Biochemist: A glutamate in the middle of an acidic helix marks this site on our target, a thioredoxin-dependent peroxiredoxin.

The target sequence is MATTNSTKTRELLPIGTQAPDFTLNSTPDQKISLSDFRGRPVVLVFYPADWSPVCGDQVALYNEMHDEFAETNAQVIGISVDGVWCHLAFAKDRNLHFPLLADFEPKGEVSKKYGAYHDDVGESSRSLFVLDAAGVVRWSLLSPDGVNPGAAGILKVLDALSPEQRGSAAAGRAS

The starting nanobody, numbered sequentially along its chain, is DVQLQASGGGSVQAGGSLRLSCVASQNIAGAPVTGWYRQVPGSQRERVALIFKDFEYFAGSVEGRFTISRDNAKNSIYLQMNNLKPEDSAVYYCRAAFSKLYWGQGTQVTVSS

The two are predicted to dock like this:
């Protein structure tokens, strides 16, 4: 008798999806919700773990490109299953200019909602999302293990957003 | 204070090529992200190309036609522009991200149909 377990297929949220909201700790004392950033583009950076070599190179790249992201008013947000104290130490050590959010408890819950989770290892996959000012997915990328995806795809999408998709602080007030 | 001197602009017919150069007054190894932007009068300055370590970025409108390079020994950043189109006409500015952003004075590129 064969018990057939469906292999859980992790597909990233498709383009055009309203990104699920979430609230996660950014520091031990502070939380950030995705909805706090309505009115500006958001770059979500899911990654496996603080302190690993490829993750370190990737976050350093995005940190060095702070000005390039700011030119489109984009907010970069890192997400992994590491605890908030691990994030705090990593962010301080690397002098990061963007928050790292703790998808810690329930473990990987946000990553799973985005399809950005590796069940076999219990970590977020290396996945990127670009959300427009309304929180709609405009682009996503799942990077192979051990491969730094770079920033070119992110910048290309951000630079191609329409004025409405790029938003303004006033874009949500009419509702 | 860092100075960036851009040159190599000019007039060319559509389909032609130009090579822009930007020379920095300091060692550009201290500017991990460098590149080129362009501006048409009355419009916002737009990103054309960036180079950072092993990564390159190109605006979709120039991809496949432009290439970017650095020569750290000459403190220089280059933009090779091939198969130029009239819509490429603009003032081109180099930029380098040292401790803060520095811009070149710009060099005019004019592409006639």
């Amino acid at each position: 008798m064969a018990t057939t377990n469906s292999t859980k297929t992790r597909e990233l949220l498709p383009i055009g999806t309203q990104a699920p909201d979430f609230t996660l700790n950014s520091t031990p004392d502070q939380k950030i919700s995705l909805s706090d950033f309505r009115g500006r583009p958001v770059v979500l950076v899911f990654y496996p773990a603080d302190w690993s070599p490829v993750c370190g190179d990737q976050v350093a790249l995005y940190n060095e490109m702070h000005d390039e992201f700011a030119e489109t008013n984009a907010q970069v947000i890192g997400i992994s299953v590491d605890g908030v104290w691990c994030h705090l130490a990593f962010a301080k050590d690397r002098n990061l200019h963007f928050p790292l959010l703790a998808d810690f408890e329930p473990k990987g819950e946000v990553s799973k909602k985005y399809g950005a989770y590796h069940d076999d290892v219990g970590e977020s996959s290396r996945s990127l999302f670009v959300l427009d000012a309304a929180g709609v997915v405009r682009w996503s990328l799942l990077s192979p293990d051990g491969v730094n995806p770079g920033a070119a795809g992110i910048l290309k999408v951000l630079d191609a957003l329409s004025p409405e998709q790029r938003g303004s602080a006033a874009a949500g007030r009419a509702s | 204070d860092v100075q960036l001197q851009a040159s190599g602009g000019g007039s060319v017919q559509a389909g032609g090529s130009l090579r822009l150069s930007c020379v920095a007054s300091q060692n550009i190894a201290g500017a991990p992200v460098t590149g080129w932007y362009r501006q048409v009068p009355g419009s916002q300055r737009e990103r054309v190309a960036l180079i950072f370590k092993d990564f390159e970025y190109f605006a979709g409108s120039v991809e496949g036609r432009f290439t970017i390079s650095r020569d750290n020994a000459k403190n220089s950043i280059y933009l090779q522009m091939n198969n130029l189109k009239p819509e490429d006409s603009a003032v081109y500015y180099c930029r380098a991200a040292f401790s803060k952003l520095y811009w070149g004075q710009g060099t005019q590129v004019t592409v006639s149909s």

What does the nanobody face?

Structural biologist: That glutamate, the target's Glu68, shares its helical stretch with Glu64, Asp67, Glu71 and the hydrophobic Leu61 and Met65. A neighboring helix offers Ala152, Leu155, Lys156 and Asp159. All structures and binding effects here are computed and would need experimental confirmation.

Biochemist: Each variant edits the parent, the best nanobody so far. Is affinity likely to rise or fall with serine in place of Tyr57 and threonine in place of Leu101? Tyr57, in CDR2, lies against the target's Ala152, Leu155 and Lys156 and hydrogen-bonds to Asp159. Leu101, in CDR3, touches Asp67.

Structural biologist: It is predicted to fall sharply. Serine reaches only Ala152, and threonine finds no lasting partner. Both are probably too short.

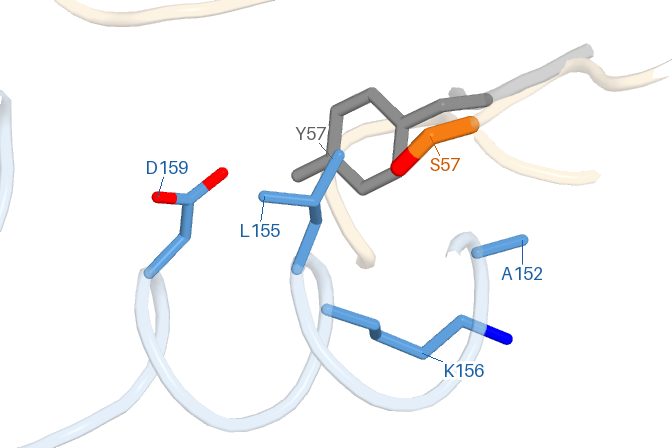
Serine in place of Tyr57 near Ala152, Leu155, Lys156 and Asp159, with the old side chain gray, the new one orange and target residues blue. Each close-up shows one of several predicted models, with close polar atoms joined by dashes; the text follows the consensus of the predictions, so the two can differ.

Biochemist: Would glutamate in place of Leu50 and serine in place of Arg95 compromise the hold? CDR2's Leu50 rests on the target's Glu68, and CDR3's Arg95 forms salt bridges with Glu68 and Glu71.

Structural biologist: Likely yes, severely. No reliable binding arrangement emerges. Adding an acid and removing a base plausibly clashes with this acidic surface.

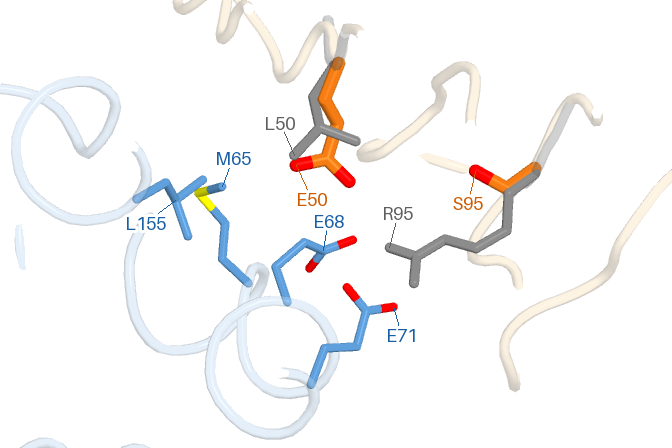
Glutamate in place of Leu50 and serine in place of Arg95, overlaid on the parent's pose near target Glu68 and Glu71.

Biochemist: What is expected from leucine in place of Phe55, valine in place of Arg95 and tyrosine in place of Leu101? CDR2's Phe55 touches the target's Leu61 and Gly150, while the others contact the acidic helix.

Structural biologist: Binding is likely far weaker than the parent's, and placement is uncertain. Valine cannot form arginine's salt bridges, though any of the edits could contribute.

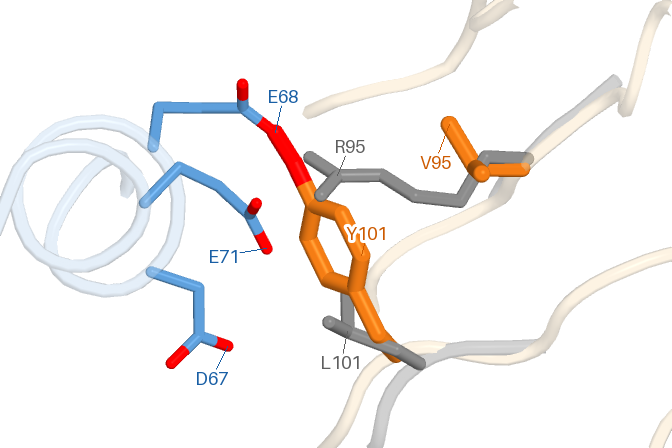
Tyrosine in place of Leu101 and valine in place of Arg95, near target Asp67, Glu68 and Glu71.

Biochemist: Does affinity change with isoleucine in place of Tyr57 and tyrosine in place of Arg95? The old residues each anchor to one target helix.

Structural biologist: A large loss is predicted, with no dependable pose. Both anchors are presumably disrupted.

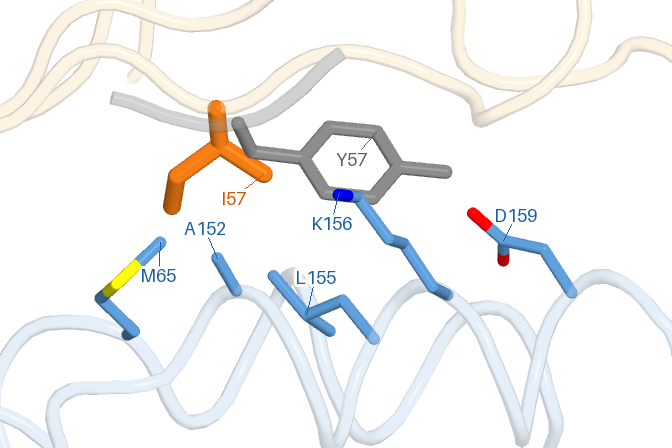
Isoleucine in place of Tyr57, near target Ala152, Leu155, Lys156 and Asp159.

Biochemist: How is the hold with glutamate in place of Phe58 and isoleucine in place of Leu101? CDR2's Phe58 only grazes the target's Lys156, and Leu101 meets Asp67.

Structural biologist: It probably tightens, so this becomes the parent. Isoleucine keeps the Asp67 contact and glutamate has no steady partner, which leaves the gain unexplained.

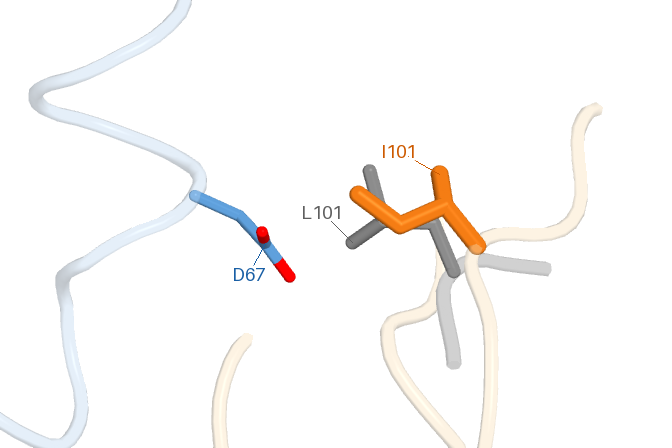
Isoleucine in place of Leu101, beside target Asp67.

Biochemist: What about aspartate in place of Pro32, tyrosine in place of Phe55 and aspartate in place of Tyr57? CDR1's Pro32 touches the target's Glu64, Phe55 meets Leu61, and Tyr57 lies along the Leu155 helix.

Structural biologist: Binding is likely much impaired, and no convincing complex forms. The aspartates may be repelled by the target's Glu64 and Asp159.

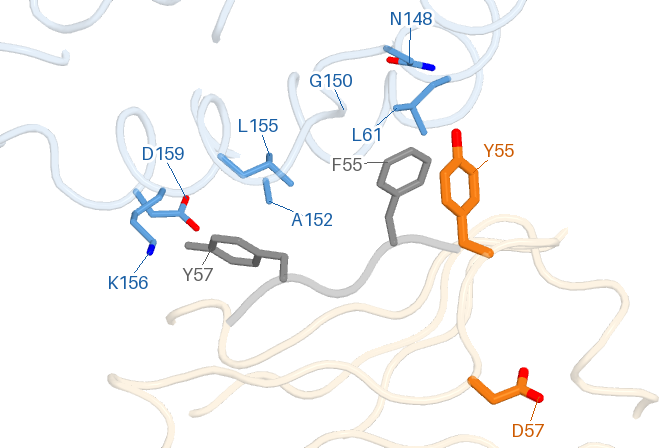
Tyrosine in place of Phe55 and aspartate in place of Tyr57, overlaid on the parent's pose near target Leu61, Leu155 and Asp159.

Biochemist: Would serine in place of Pro32 and threonine in place of Tyr57, at those same contacts, gain or lose affinity?

Structural biologist: Likely lose a great deal, again with uncertain placement. No charge is added, so the missing ring at 57 is a reasonable suspect.

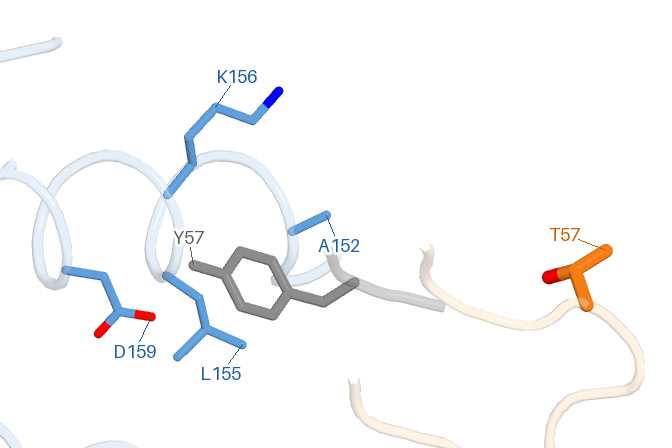
Threonine in place of Tyr57, overlaid on the parent's pose near target Ala152, Leu155, Lys156 and Asp159.

Biochemist: Would asparagine in place of Glu56 and arginine in place of Ala97 loosen the hold? CDR2's Glu56 brushes the target's Ala152, and CDR3's Ala97 brushes Glu68.

Structural biologist: Unlikely. It should tighten, and both edits carry forward. Arginine forms salt bridges with Asp67 and Glu68 and hydrogen-bonds to Glu64's backbone, while asparagine makes no stable contact. The binder's Phe52 also gains Met65, and Tyr57 bonds to Leu155's backbone. Charge pairing probably helps, though the edits aren't tested separately.

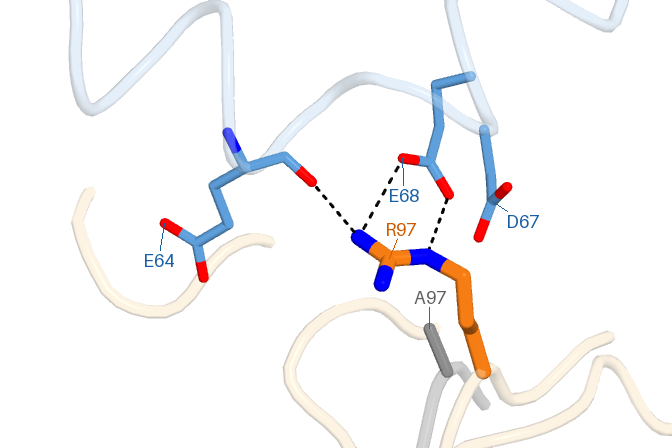
Arginine in place of Ala97, near target Glu64, Asp67 and Glu68.

Biochemist: How do tyrosine in place of Val33, leucine in place of Phe55 and valine in place of Tyr57 compare? CDR1's Val33 touches the target's Glu68, Phe55 meets Leu61, and Tyr57 bonds to Leu155 and Asp159.

Structural biologist: Predicted binding is far below the parent's. The new tyrosine reaches Met65 and bonds to Glu68, but the nanobody shifts. Leucine scarcely meets Leu61, valine loses contact, and framework links to Glu71 and Lys156 break. The smaller CDR2 residues probably seat it poorly.

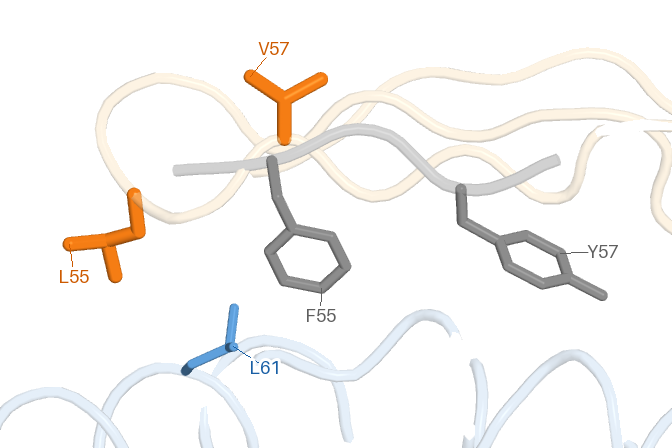
Valine in place of Tyr57 and leucine in place of Phe55 near target Leu61, with the parent overlaid on the new pose.

Biochemist: What happens to affinity with arginine in place of Phe52, tyrosine in place of Phe55 and lysine in place of Arg95? CDR2's Phe52 covers the target's Met65 and Leu155, Phe55 touches Leu61, and Arg95 pairs with Glu68 and Glu71.

Structural biologist: It likely drops steeply. Lysine keeps both salt bridges, tyrosine meets Met65, Ala151 and Ala152, and arginine pairs with Glu64 but leaves Leu155. Putting a charge against the hydrophobic Leu61 and Met65 may be costly.

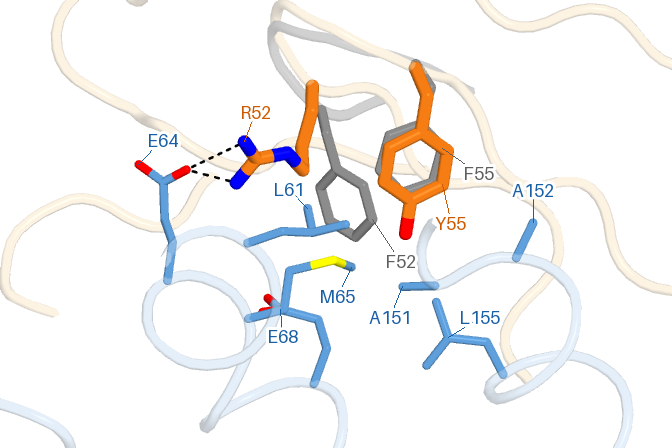
Tyrosine in place of Phe55 and arginine in place of Phe52, near target Leu61, Glu64, Met65 and Leu155.

Biochemist: Does the hold change with leucine in place of Phe55, lysine in place of Tyr57 and isoleucine in place of Arg97? The old residues contact the target's Leu61, the Leu155 helix and the Asp67–Glu68 pair, respectively.

Structural biologist: It probably weakens drastically, with no trustworthy pose. Losing two rings and a polar partner for the acids could explain that.

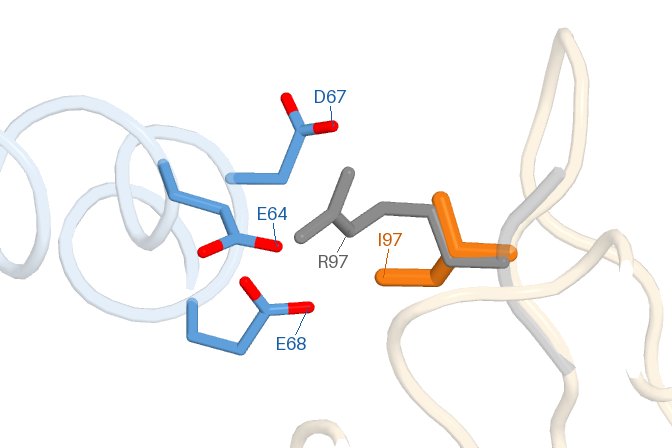
Isoleucine in place of Arg97, overlaid on the parent's pose near target Glu64, Asp67 and Glu68.

Biochemist: What is the outlook for histidine in place of Val33, which touches the target's Glu68, and phenylalanine in place of Tyr57, which bonds to Leu155 and Asp159?

Structural biologist: Binding is likely impaired relative to the parent. Phenylalanine preserves the packing but neither hydrogen bond. Histidine meets Glu64 instead, and the binder's Arg97 loses Glu68. The tyrosine hydroxyl may matter, though histidine could share the blame.

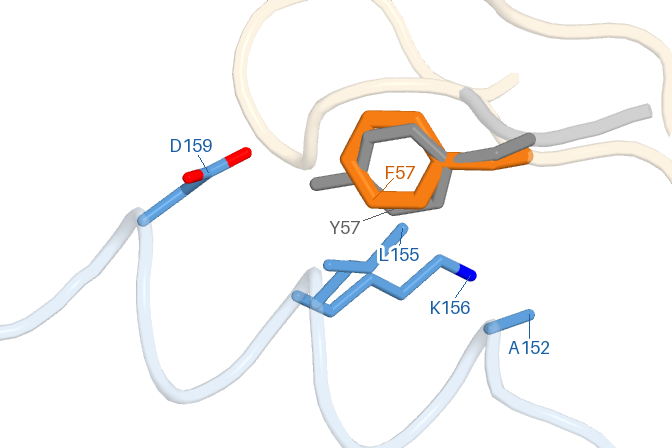
Phenylalanine in place of Tyr57, near target Ala152, Leu155, Lys156 and Asp159.

Biochemist: And affinity with phenylalanine in place of Tyr57 plus isoleucine in place of Arg97, the partner of the target's Asp67 and Glu68?

Structural biologist: A large loss is expected. The ring again packs without bonding, and isoleucine only skims the acids. New framework bonds to Glu68 apparently cannot compensate.

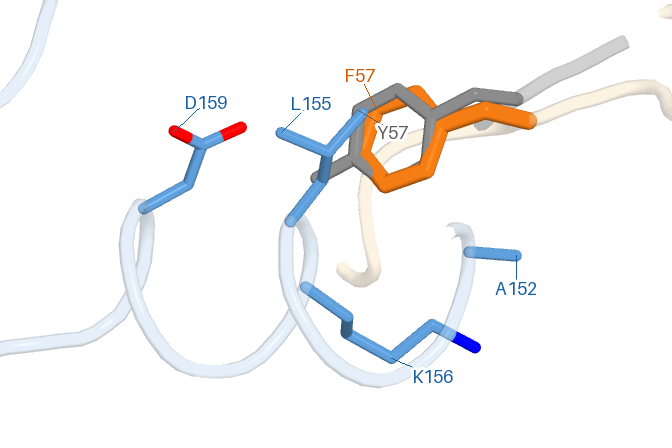
Phenylalanine in place of Tyr57, beside target Leu155 and Asp159.

Biochemist: Would histidine in place of Leu50, leucine in place of Phe52 and asparagine in place of Arg97 compromise the hold? Leu50 grazes the target's Glu68 and Leu155, Phe52 covers Met65 and Leu155, and Arg97 pairs with Asp67 and Glu68.

Structural biologist: Likely yes. Histidine rests on Glu68, leucine meets Met65, Ala151 and Leu155, and asparagine bonds only to Glu68. The binder's Val33 and Arg47 lose contacts with Glu68, perhaps because the CDR2 edits disturb the fit.

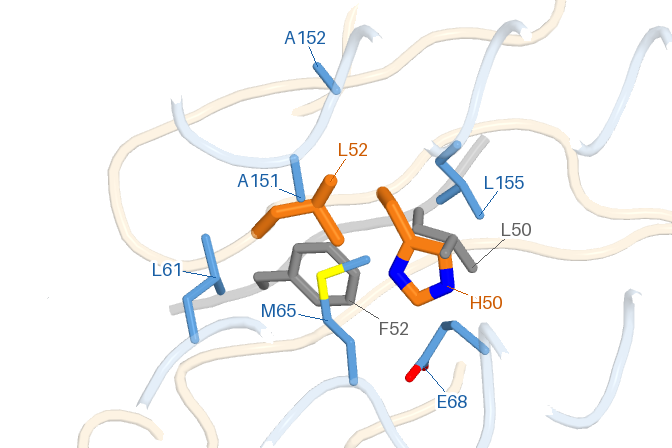
Leucine in place of Phe52 and histidine in place of Leu50, near target Met65, Glu68, Ala151 and Leu155.

Biochemist: How do isoleucine in place of Pro32, serine in place of Val33 and asparagine in place of Arg97 fare? Pro32 now just brushes the target's Glu64, Val33 touches Glu68, and Arg97 pairs with Asp67 and Glu68.

Structural biologist: Binding is likely improved, and all three are kept. Isoleucine settles against Glu64, serine hydrogen-bonds to Glu68, and asparagine bonds to both Asp67 and Glu68. Neutral donors can apparently stand in for the salt bridges here, though no single edit can be credited.

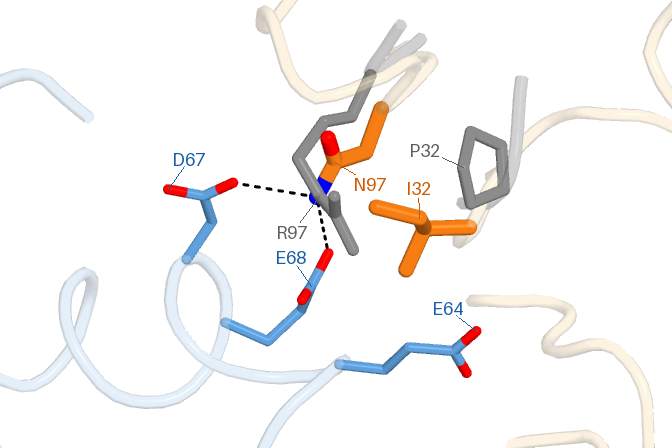
Asparagine in place of Arg97 and isoleucine in place of Pro32, near target Glu64, Asp67 and Glu68.

Biochemist: Which design is best overall?

Structural biologist: That last variant, predicted to bind far better than the start, with a confidently modelled interface. It carries Ile32, Ser33, Asn56, Glu58, Asn97 and Ile101.

Its sequence is DVQLQASGGGSVQAGGSLRLSCVASQNIAGAISTGWYRQVPGSQRERVALIFKDFNYEAGSVEGRFTISRDNAKNSIYLQMNNLKPEDSAVYYCRANFSKIYWGQGTQVTVSS

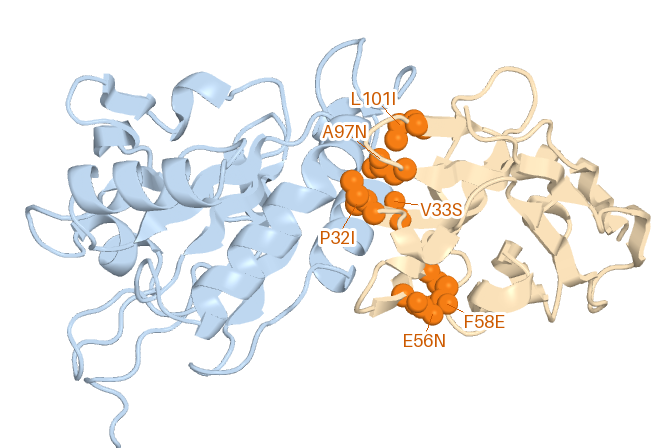
The final complex, with the target pale blue, the binder pale orange and side chains that differ from the start as orange spheres.

Biochemist: What does this target want from a binder?

Structural biologist: The predictions favor bases and hydrogen-bond donors facing its acids. The binder's Arg95 pairs with Glu68 and Glu71, Ser33 bonds to Glu68, and Asn97 to Asp67 and Glu68, with Ile32 and Ile101 packing alongside. In the unedited framework, Tyr37 bonds to Glu71, Arg47 pairs with Glu71 and Asp159, and Glu63 with Lys156.

They also favor aromatic CDR2 residues: Phe52 and Phe55 over the target's Leu61, Met65, Ala151 and Leu155, and Tyr57 with its ring on Leu155 and its hydroxyl at Asp159. Every variant replacing Phe52, Phe55, Tyr57 or Arg95 is predicted to bind worse, although always with other edits present. The models argue against shrinking those rings, putting a charge on the hydrophobic patch, adding acids opposite the target's own, or using isoleucine at 97.